# Antibody edits against a DUF2635 domain-containing protein

The target is the DUF2635 domain-containing protein of *Laribacter hongkongensis*.

Target sequence: MKTILVIAAPGRVVPQLDLTRVITDAEAVEVPAHTWYLRHLRSGDLLPAEAGDKPAATQPATKRRKGA

Starting antibody Fv, each chain numbered sequentially: VH: QVQLVQSGAEVKKPGSSVKVSCKASGGTLRNVEISWVRQAPGQGLEWMGGIIPIYDVINYAQKFQGRVTITADESTSTAYMELSSLRSEDTAVYYCARHLLGRRGGNVDIIWGQGTMVTVSS VL: DIQMTQSPSTLSASVGDRVTITCRASQSVDDDLAWYQQKPGKAPKLLIYKASSLQSGVPSRFSGSGSGTEFTLTISSLQPDDFATYYCQQDFSLPLTFGGGTKVEIK

Computed backbone of the complex, before any changes:
Amino acid sequence: MKTILVIAAPGRVVPQLDLTRVITDAEAVEVPAHTWYLRHLRSGDLLPAEAGDKPAATQPATKRRKGA
Amino acid sequence: QVQLVQSGAEVKKPGSSVKVSCKASGGTLRNVEISWVRQAPGQGLEWMGGIIPIYDVINYAQKFQGRVTITADESTSTAYMELSSLRSEDTAVYYCARHLLGRRGGNVDIIWGQGTMVTVSS
Amino acid sequence: DIQMTQSPSTLSASVGDRVTITCRASQSVDDDLAWYQQKPGKAPKLLIYKASSLQSGVPSRFSGSGSGTEFTLTISSLQPDDFATYYCQQDFSLPLTFGGGTKVEIK
């Protein structure tokens, strides 16, 4: 199954197929090209994303506060 | 202004194939879904399938599975639909339609080509 | 597949009439329902998306309502430019499907 990279539109939250995870506007998520996600791309609740559109969030939890 | 310009009318014999092109003039095939919809004379609209070129995601209506091939060439901003094993009931106007994906603001941005008449007759 | 059933199939009306066209889905399509207008020899033109949202550039005499399985397109005061065939289309699941159409004719 092909996968697609998507991010929620600003202020939107879209459930993933397993219903235990969601897609938010904070981070792009790789999901199957399933009709559920394609429907939300057509409705505008999900946006297409490219590797450069969202910071390639590295494995580190980005911001630990270490300083002031 | 993006326009979808389709290839010209075709007359085909039963058993042959037809390939219809759909060029996005003034735009690209990025972040879009291209759908193919046909309409037999005096009949309603029938969705055949679609492609999302940036993902290379292709879906076909089950009725056409095995006879239809949908492709896109991003370098020329052109989508194609090829229908094989033509029958007289495939006589129709074939439309391409572009739906902009993930648009902000909530408005739907859909653009239709002018249609391509394909006549299948002996 | 989700079947979309439109009624009536043909409607005769005069300029100024209020026109109502219905569309029923064989299962829920939430609000993922569009209405199109088509004139002979032309591609369909989007009027309403998401059941009730008016497409930019479409006159305000057009309105849509409904959700789930039953939807309505209303033209509040029919104009000469409105004589055409109207189609509903669900965008909820594949395959995308259209209603059979409603032809609005001059009485």
């Amino acid at each position: 199954m092909k996968t697609i990279l998507v991010i929620a539109a600003p202020g939107r939250v879209v459930p993933q197929l397993d219903l235990t995870r969601v897609i938010t506007d904070a981070e792009a998520v790789e999901v199957p090209a399933h009709t559920w996600y394609l429907r939300h791309l057509r409705s505008g609740d999900l946006l297409p994303a490219e590797a450069g559109d969202k910071p390639a969030a590295t494995q580190p939890a980005t911001k630990r506060r270490k300083g002031a | 202004q993006v326009q979808l310009v389709q290839s010209g009318a075709e007359v085909k014999k039963p058993g042959s194939s037809v390939k219809v092109s759909c060029k996005a003039s003034g735009g690209t095939l990025r972040n879009v879904e291209i759908s193919w919809v046909r309409q037999a004379p005096g009949q309603g609209l029938e969705w055949m399938g679609g492609i999302i070129p940036i993902y290379d995601v292709i879906n076909y209506a089950q009725k056409f599975q095995g006879r239809v091939t949908i492709t896109a060439d991003e370098s020329t901003s052109t989508a194609y639909m090829e229908l094989s094993s033509l029958r007289s009931e495939d006589t129709a106007v074939y439309y391409c339609a572009r739906h902009l994906l993930g648009r902000r603001g909530g408005n739907v941005d859909i653009i239709w080509g002018q249609g391509t008449m394909v006549t299948v007759s002996s | 597949d989700i079947q979309m059933t439109q009624s009536p199939s043909t409607l005769s009306a005069s300029v100024g009439d209020r026109v109502t066209i219905t569309c029923r889905a064989s299962q829920s399509v939430d609000d993922d329902l569009a209405w199109y207008q088509q004139k002979p020899g032309k591609a369909p033109k989007l009027l309403i998306y998401k059941a009730s949202s008016l497409q930019s550039g479409v006159p305000s005499r057009f309105s849509g309502s409904g959700s789930g399985t039953e939807f309505t397109l209303t033209i509040s005061s029919l104009q000469p430019d409105d004589f055409a065939t109207y189609y509903c289309q669900q965008d909820f699941s594949l395959p995308l499907t259209f209603g059979g159409g409603t032809k609005v004719e001059i009485k």

All structures and outcomes here are computed rather than measured, and real binding may differ.

## The light chain at target Thr35 and Arg39

With light p.Asp30Glu and p.Ser93Gly, the mutant is predicted to outperform the starting design as a binder. Light Glu30 keeps the salt bridge to target Arg39 with a longer side chain, while Gly93, like the serine, only grazes target Thr35. These similar contacts do not explain the gain. Both edits are kept in the parent, the best design so far.

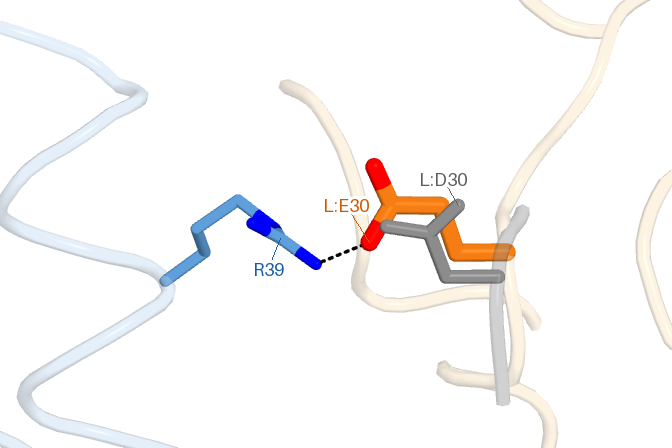
Light p.Asp30Glu beside target Arg39, with the old side chain gray, the new one orange and the target blue. Dashes in these pictures mark polar contacts in a single prediction; the text goes by what most predictions agree on, which may be fewer bonds.

For heavy p.His99Gln with light p.Leu94Thr, predicted affinity improves over the parent. Heavy Gln99 gives up histidine's packing and hydrogen bond with target Arg42. Light Leu94 only brushes the target helix, whereas Thr94 hydrogen-bonds through its backbone to target Thr35, perhaps because a smaller residue settles closer. Both edits carry forward.

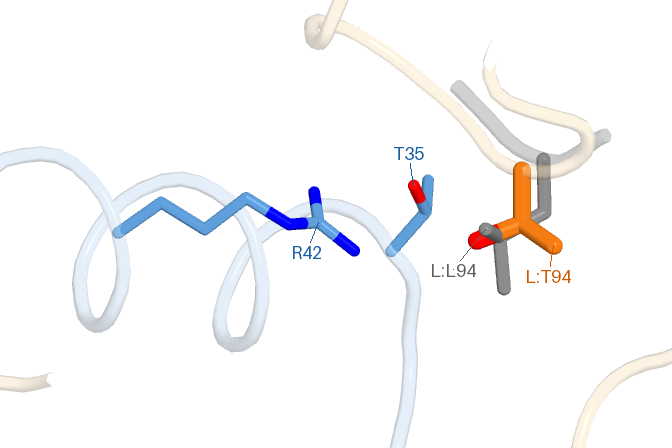
Light p.Leu94Thr near target Thr35 and Arg42, with the old binder overlaid on the new pose.

Modeling suggests that with light p.Glu30Gln and p.Asp32Glu the binder loses affinity. Both salt bridges to target Arg39 disappear: neutral Gln30 makes no lasting contact, and Glu32 merely rests against the arginine. Carboxylate placement therefore seems to matter as well as charge. The parent stays.

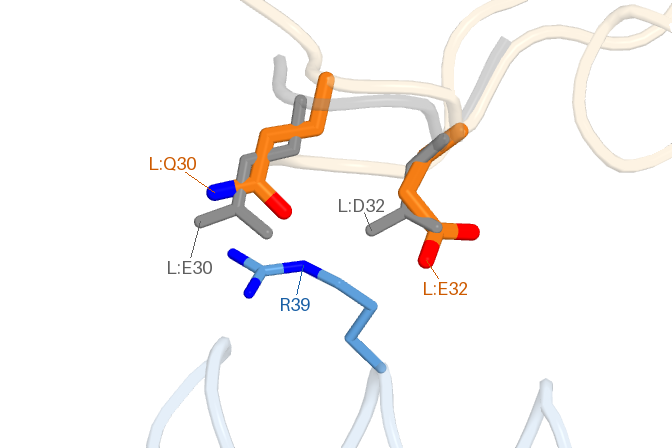
Light p.Asp32Glu and p.Glu30Gln around target Arg39.

## Around target Pro48 and Arg39

The computed binding call for heavy p.Ile54Lys with light p.Glu30Asp is essentially no change. Heavy Lys54 preserves packing against target Pro48 and adds a salt bridge to target Glu50, while light Asp30 still pairs with target Arg39. An added ion pair may gain little when water competes for both charges. Neither edit is kept.

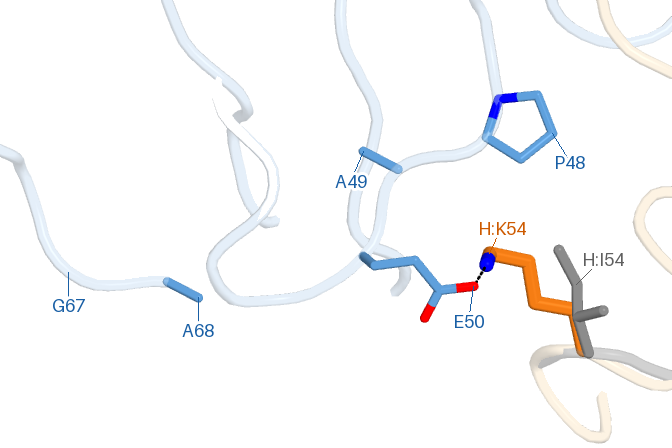
Heavy p.Ile54Lys near target Pro48, Ala49 and Glu50.

Together, heavy p.Ile58Thr and light p.Phe92Glu push predicted binding downward. Heavy position 58 has no stable contact either way. Light Glu92 still lies against target Arg39 and adds a salt bridge, but loses its backbone hydrogen bond to target Thr35; the bond from light Asp91 to target Arg42 also goes. Extra charge may be a poor substitute for an aromatic face against arginine.

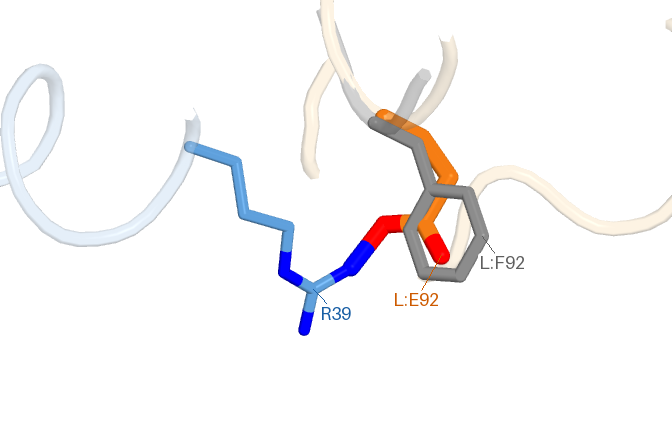
Light p.Phe92Glu beside target Arg39.

If heavy p.Ile54Val and p.Tyr55Gly are introduced, the parent is expected to remain by far the better binder. Val54 no longer reaches target Pro48. Gly55 gives up the ring that covers target Ile4 and Pro48, along with the hydrogen bond to the target Leu5 backbone. Uncovering this hydrophobic patch is the likely cost, although glycine may also loosen the loop.

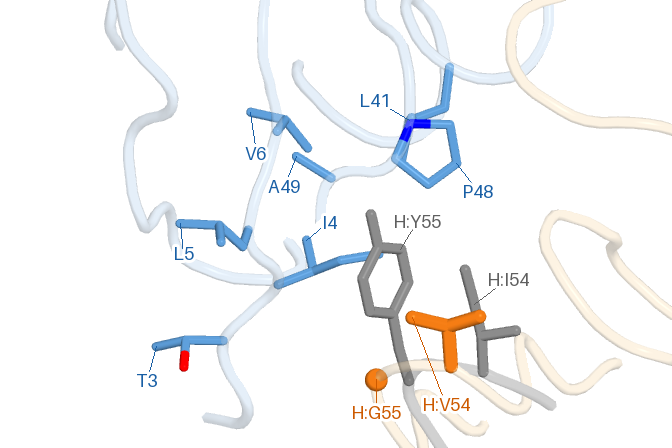
Heavy p.Tyr55Gly and p.Ile54Val near target Ile4, Leu5 and Pro48.

## The CDR3 loops and their neighbors

For heavy p.Arg103Leu with light p.Glu30Gln, predicted affinity declines from the parent. Heavy position 103 only skims the target in either form, but neighboring Arg104 loses its packing against target Arg12 and Gly44. Light Gln30 offers target Arg39 a hydrogen bond in place of a salt bridge, again suggesting a preference for an acid there.

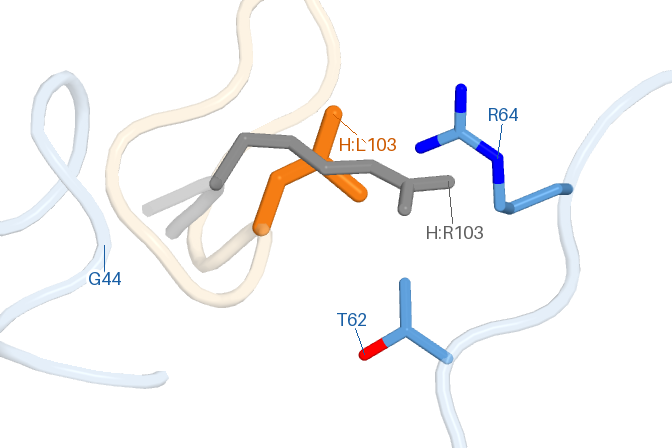
Heavy p.Arg103Leu with target Gly44, Thr62 and Arg64.

Modeling indicates that heavy p.Val57Thr and p.Arg104Lys together lower affinity. Position 57 shifts its packing from target Ala33 to Leu38. Lys104 keeps none of arginine's contacts, including the salt bridge to target Asp45, perhaps because it lacks the broad guanidinium group. Either edit could be responsible.

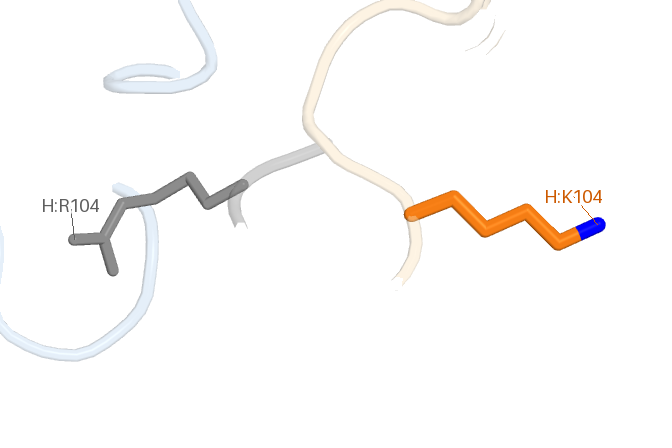
Heavy p.Arg104Lys, with the old binder overlaid on the new pose and no target residue near enough to draw.

The predicted binding call for heavy p.Leu101Tyr with p.Arg104Ser is a loss. Tyr101 adds target Pro48 to leucine's contacts with target Leu41 and Arg42, but the backbone hydrogen bond between heavy Gly102 and target Leu41 disappears. Ser104 forfeits arginine's contacts. The larger ring may displace the loop, and new hydrogen bonds from heavy Gln99 and Arg103 apparently do not compensate.

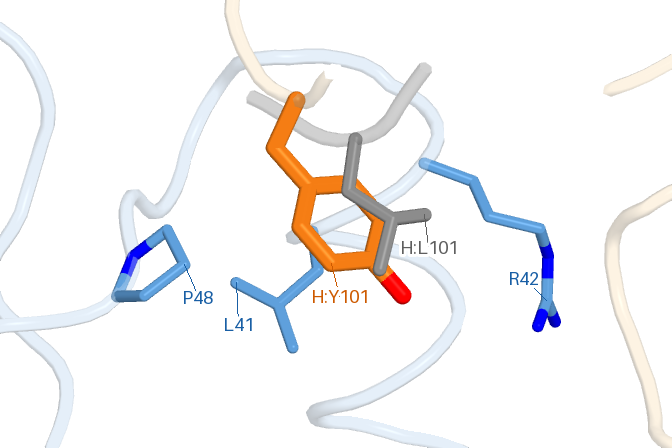
Heavy p.Leu101Tyr with target Leu41, Arg42 and Pro48.

Two reversions, light p.Glu30Asp and p.Thr94Leu, push modeled binding downward. Asp30 retains the salt bridge to target Arg39, while Leu94 loses the backbone hydrogen bond to target Thr35, and light Leu96 parts from target Arg42. Since Asp30 is tolerated in an earlier mutant, position 94 is the likelier cause.

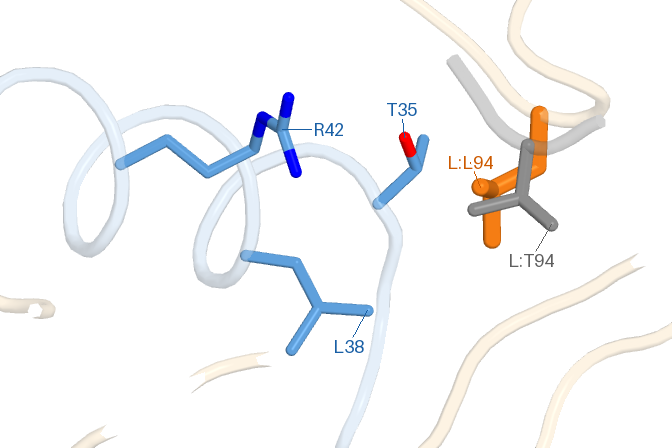
Light p.Thr94Leu near target Thr35, Leu38 and Arg42.

## Heavy CDR1 and CDR2 along the target strands

If heavy p.Asn31Asp and p.Ile54Tyr are made, the parent is predicted to stay the better binder. Both positions still contact target Pro48, and Tyr54 adds a hydrogen bond to the target Ala49 backbone. However, heavy Asp56 loses its backbone bond to target Lys2, as does light Asp91 to target Arg42. Accommodating the edits may disturb the wider interface.

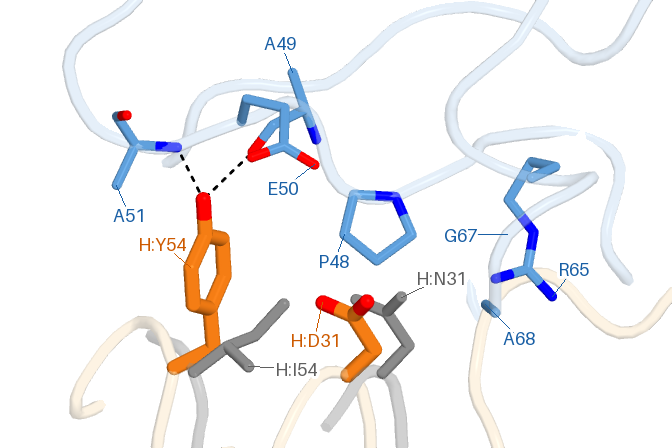
Heavy p.Ile54Tyr and p.Asn31Asp near target Pro48, Ala49 and Glu50.

Modeling suggests that with heavy p.Ile52Leu and p.Tyr55Phe the binder roughly retains its affinity. Leu52 sits more firmly against target Leu38. Phe55 loses the hydrogen bond to target Leu5 but gains a backbone bond to target Lys2 and still covers target Ile4 and Pro48. The ring thus appears more important than the hydroxyl. The parent is unchanged.

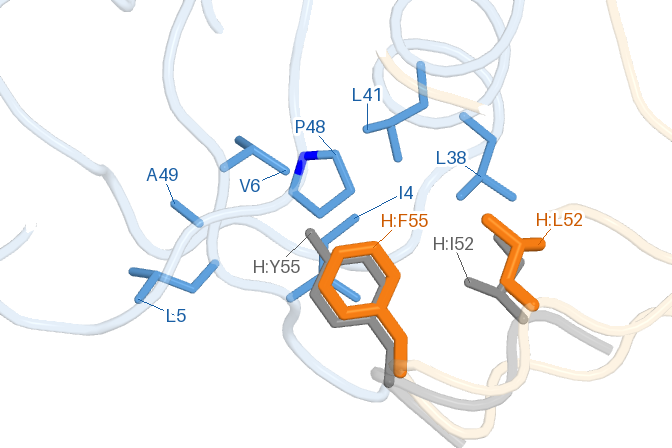
Heavy p.Tyr55Phe and p.Ile52Leu with target Ile4, Leu5, Leu38 and Pro48.

The computed binding call for heavy p.Arg30Lys with p.Gln99His is no appreciable change. Lys30 forms a salt bridge to target Glu50 that Arg30 does not hold in this parent, and His99 restores packing against target Arg42. Lost packing at heavy Arg104 may offset these additions. Neither edit carries forward.

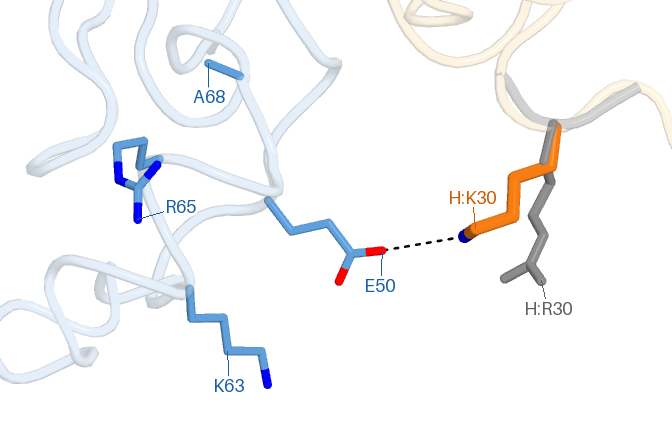
Heavy p.Arg30Lys near target Glu50, Lys63 and Arg65.

## The target helix from Arg39 to Ser43

For heavy p.Leu100Arg with p.Val108Pro, predicted affinity improves over the parent. Neither position holds a target contact before or after. Instead, heavy Gly106 gains a backbone-to-backbone hydrogen bond with target Ser43, and light Asp91 packs against target Arg42, while heavy Arg104 loses its packing and salt bridge. The benefit is probably indirect, perhaps through proline restricting the loop's shape. This mutant becomes the parent.

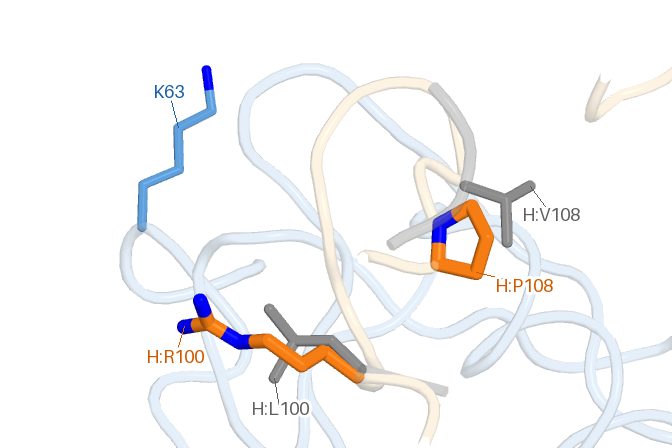
Heavy p.Leu100Arg and p.Val108Pro, shown with target Lys63.

Combined, heavy p.Gly102Met and light p.Phe92Asp push predicted binding sharply downward. Heavy Met102 reaches target Pro48 but loses glycine's backbone bond with target Leu41, and heavy Gly106 releases target Ser43. Light Asp92 adds a salt bridge and backbone bond to target Arg39, yet light Asp32 loses its own bridge. Glycine may permit a needed backbone shape, and the acids may compete for one arginine.

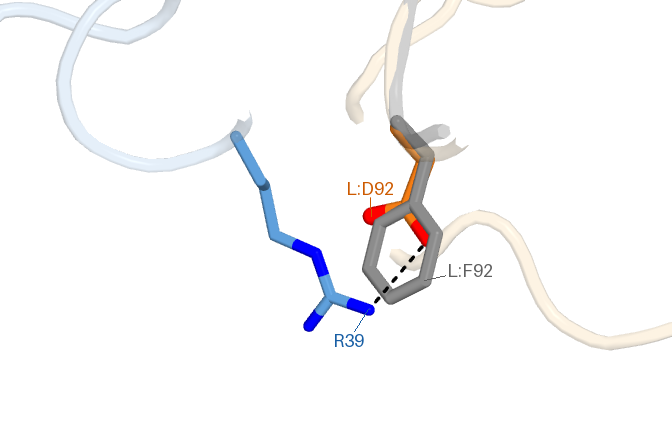
Light p.Phe92Asp beside target Arg39.

If heavy p.Glu33Asp and p.Gln99Trp are introduced, the parent is expected to be much the stronger binder. The shorter Asp33 loses the salt bridge to target Arg42. Trp99 presses against that arginine, which glutamine only grazes, while light Asp91 loses its packing there. Insufficient reach and crowding are both plausible causes.

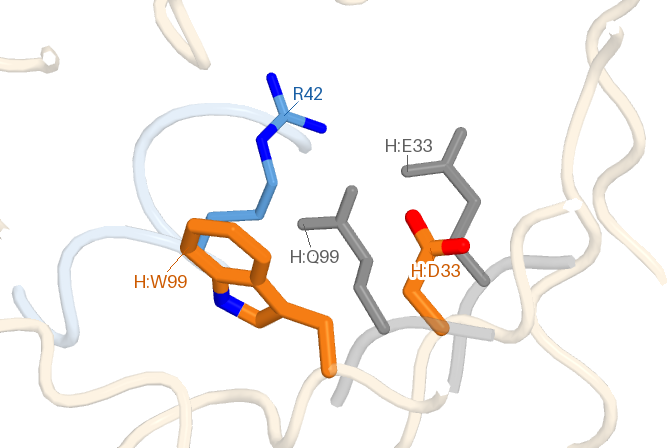
Heavy p.Glu33Asp and p.Gln99Trp around target Arg42.

## The whole interface

The best design carries light p.Asp30Glu, p.Ser93Gly and p.Leu94Thr with heavy p.His99Gln, p.Leu100Arg and p.Val108Pro. It is predicted to bind far better than the starting design, and its interface is modeled with confidence.

Final sequence: VH: QVQLVQSGAEVKKPGSSVKVSCKASGGTLRNVEISWVRQAPGQGLEWMGGIIPIYDVINYAQKFQGRVTITADESTSTAYMELSSLRSEDTAVYYCARQRLGRRGGNPDIIWGQGTMVTVSS VL: DIQMTQSPSTLSASVGDRVTITCRASQSVEDDLAWYQQKPGKAPKLLIYKASSLQSGVPSRFSGSGSGTEFTLTISSLQPDDFATYYCQQDFGTPLTFGGGTKVEIK

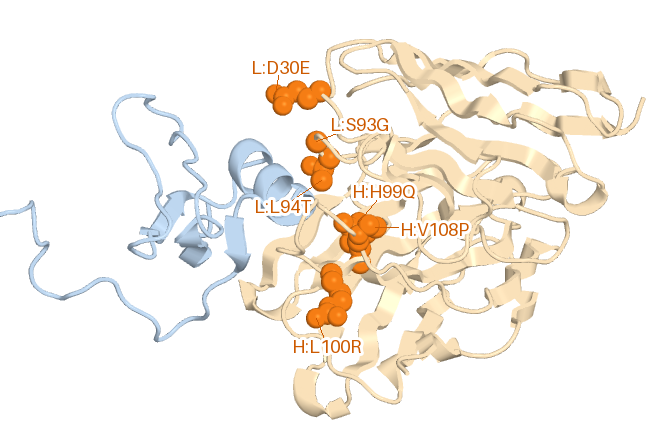
The final complex, with the target pale blue, the binder pale orange and side chains that differ from the start as orange spheres.

Because every mutant pairs two edits, preferences at single positions remain inferences. The predictions favor well-placed acids against the target's helical arginines: light Asp32 and either glutamate or aspartate at light 30 for Arg39, and heavy Glu33 for Arg42. They also favor an aromatic ring at heavy 55 over target Ile4 and Pro48, light Phe92 against target Arg39, and heavy Leu101 against target Leu41 and Arg42.

Loop shape appears to matter too. The predictions favor heavy Gly102 for its backbone bond with target Leu41, the heavy Arg100 and Pro108 pair, and threonine over leucine at light 94. They argue against neutralizing light 30, changing the length of the acids at light 32 or heavy 33, putting an acid at light 92, removing the ring at heavy 55, or adding bulk that trades existing backbone hydrogen bonds for new side-chain contacts.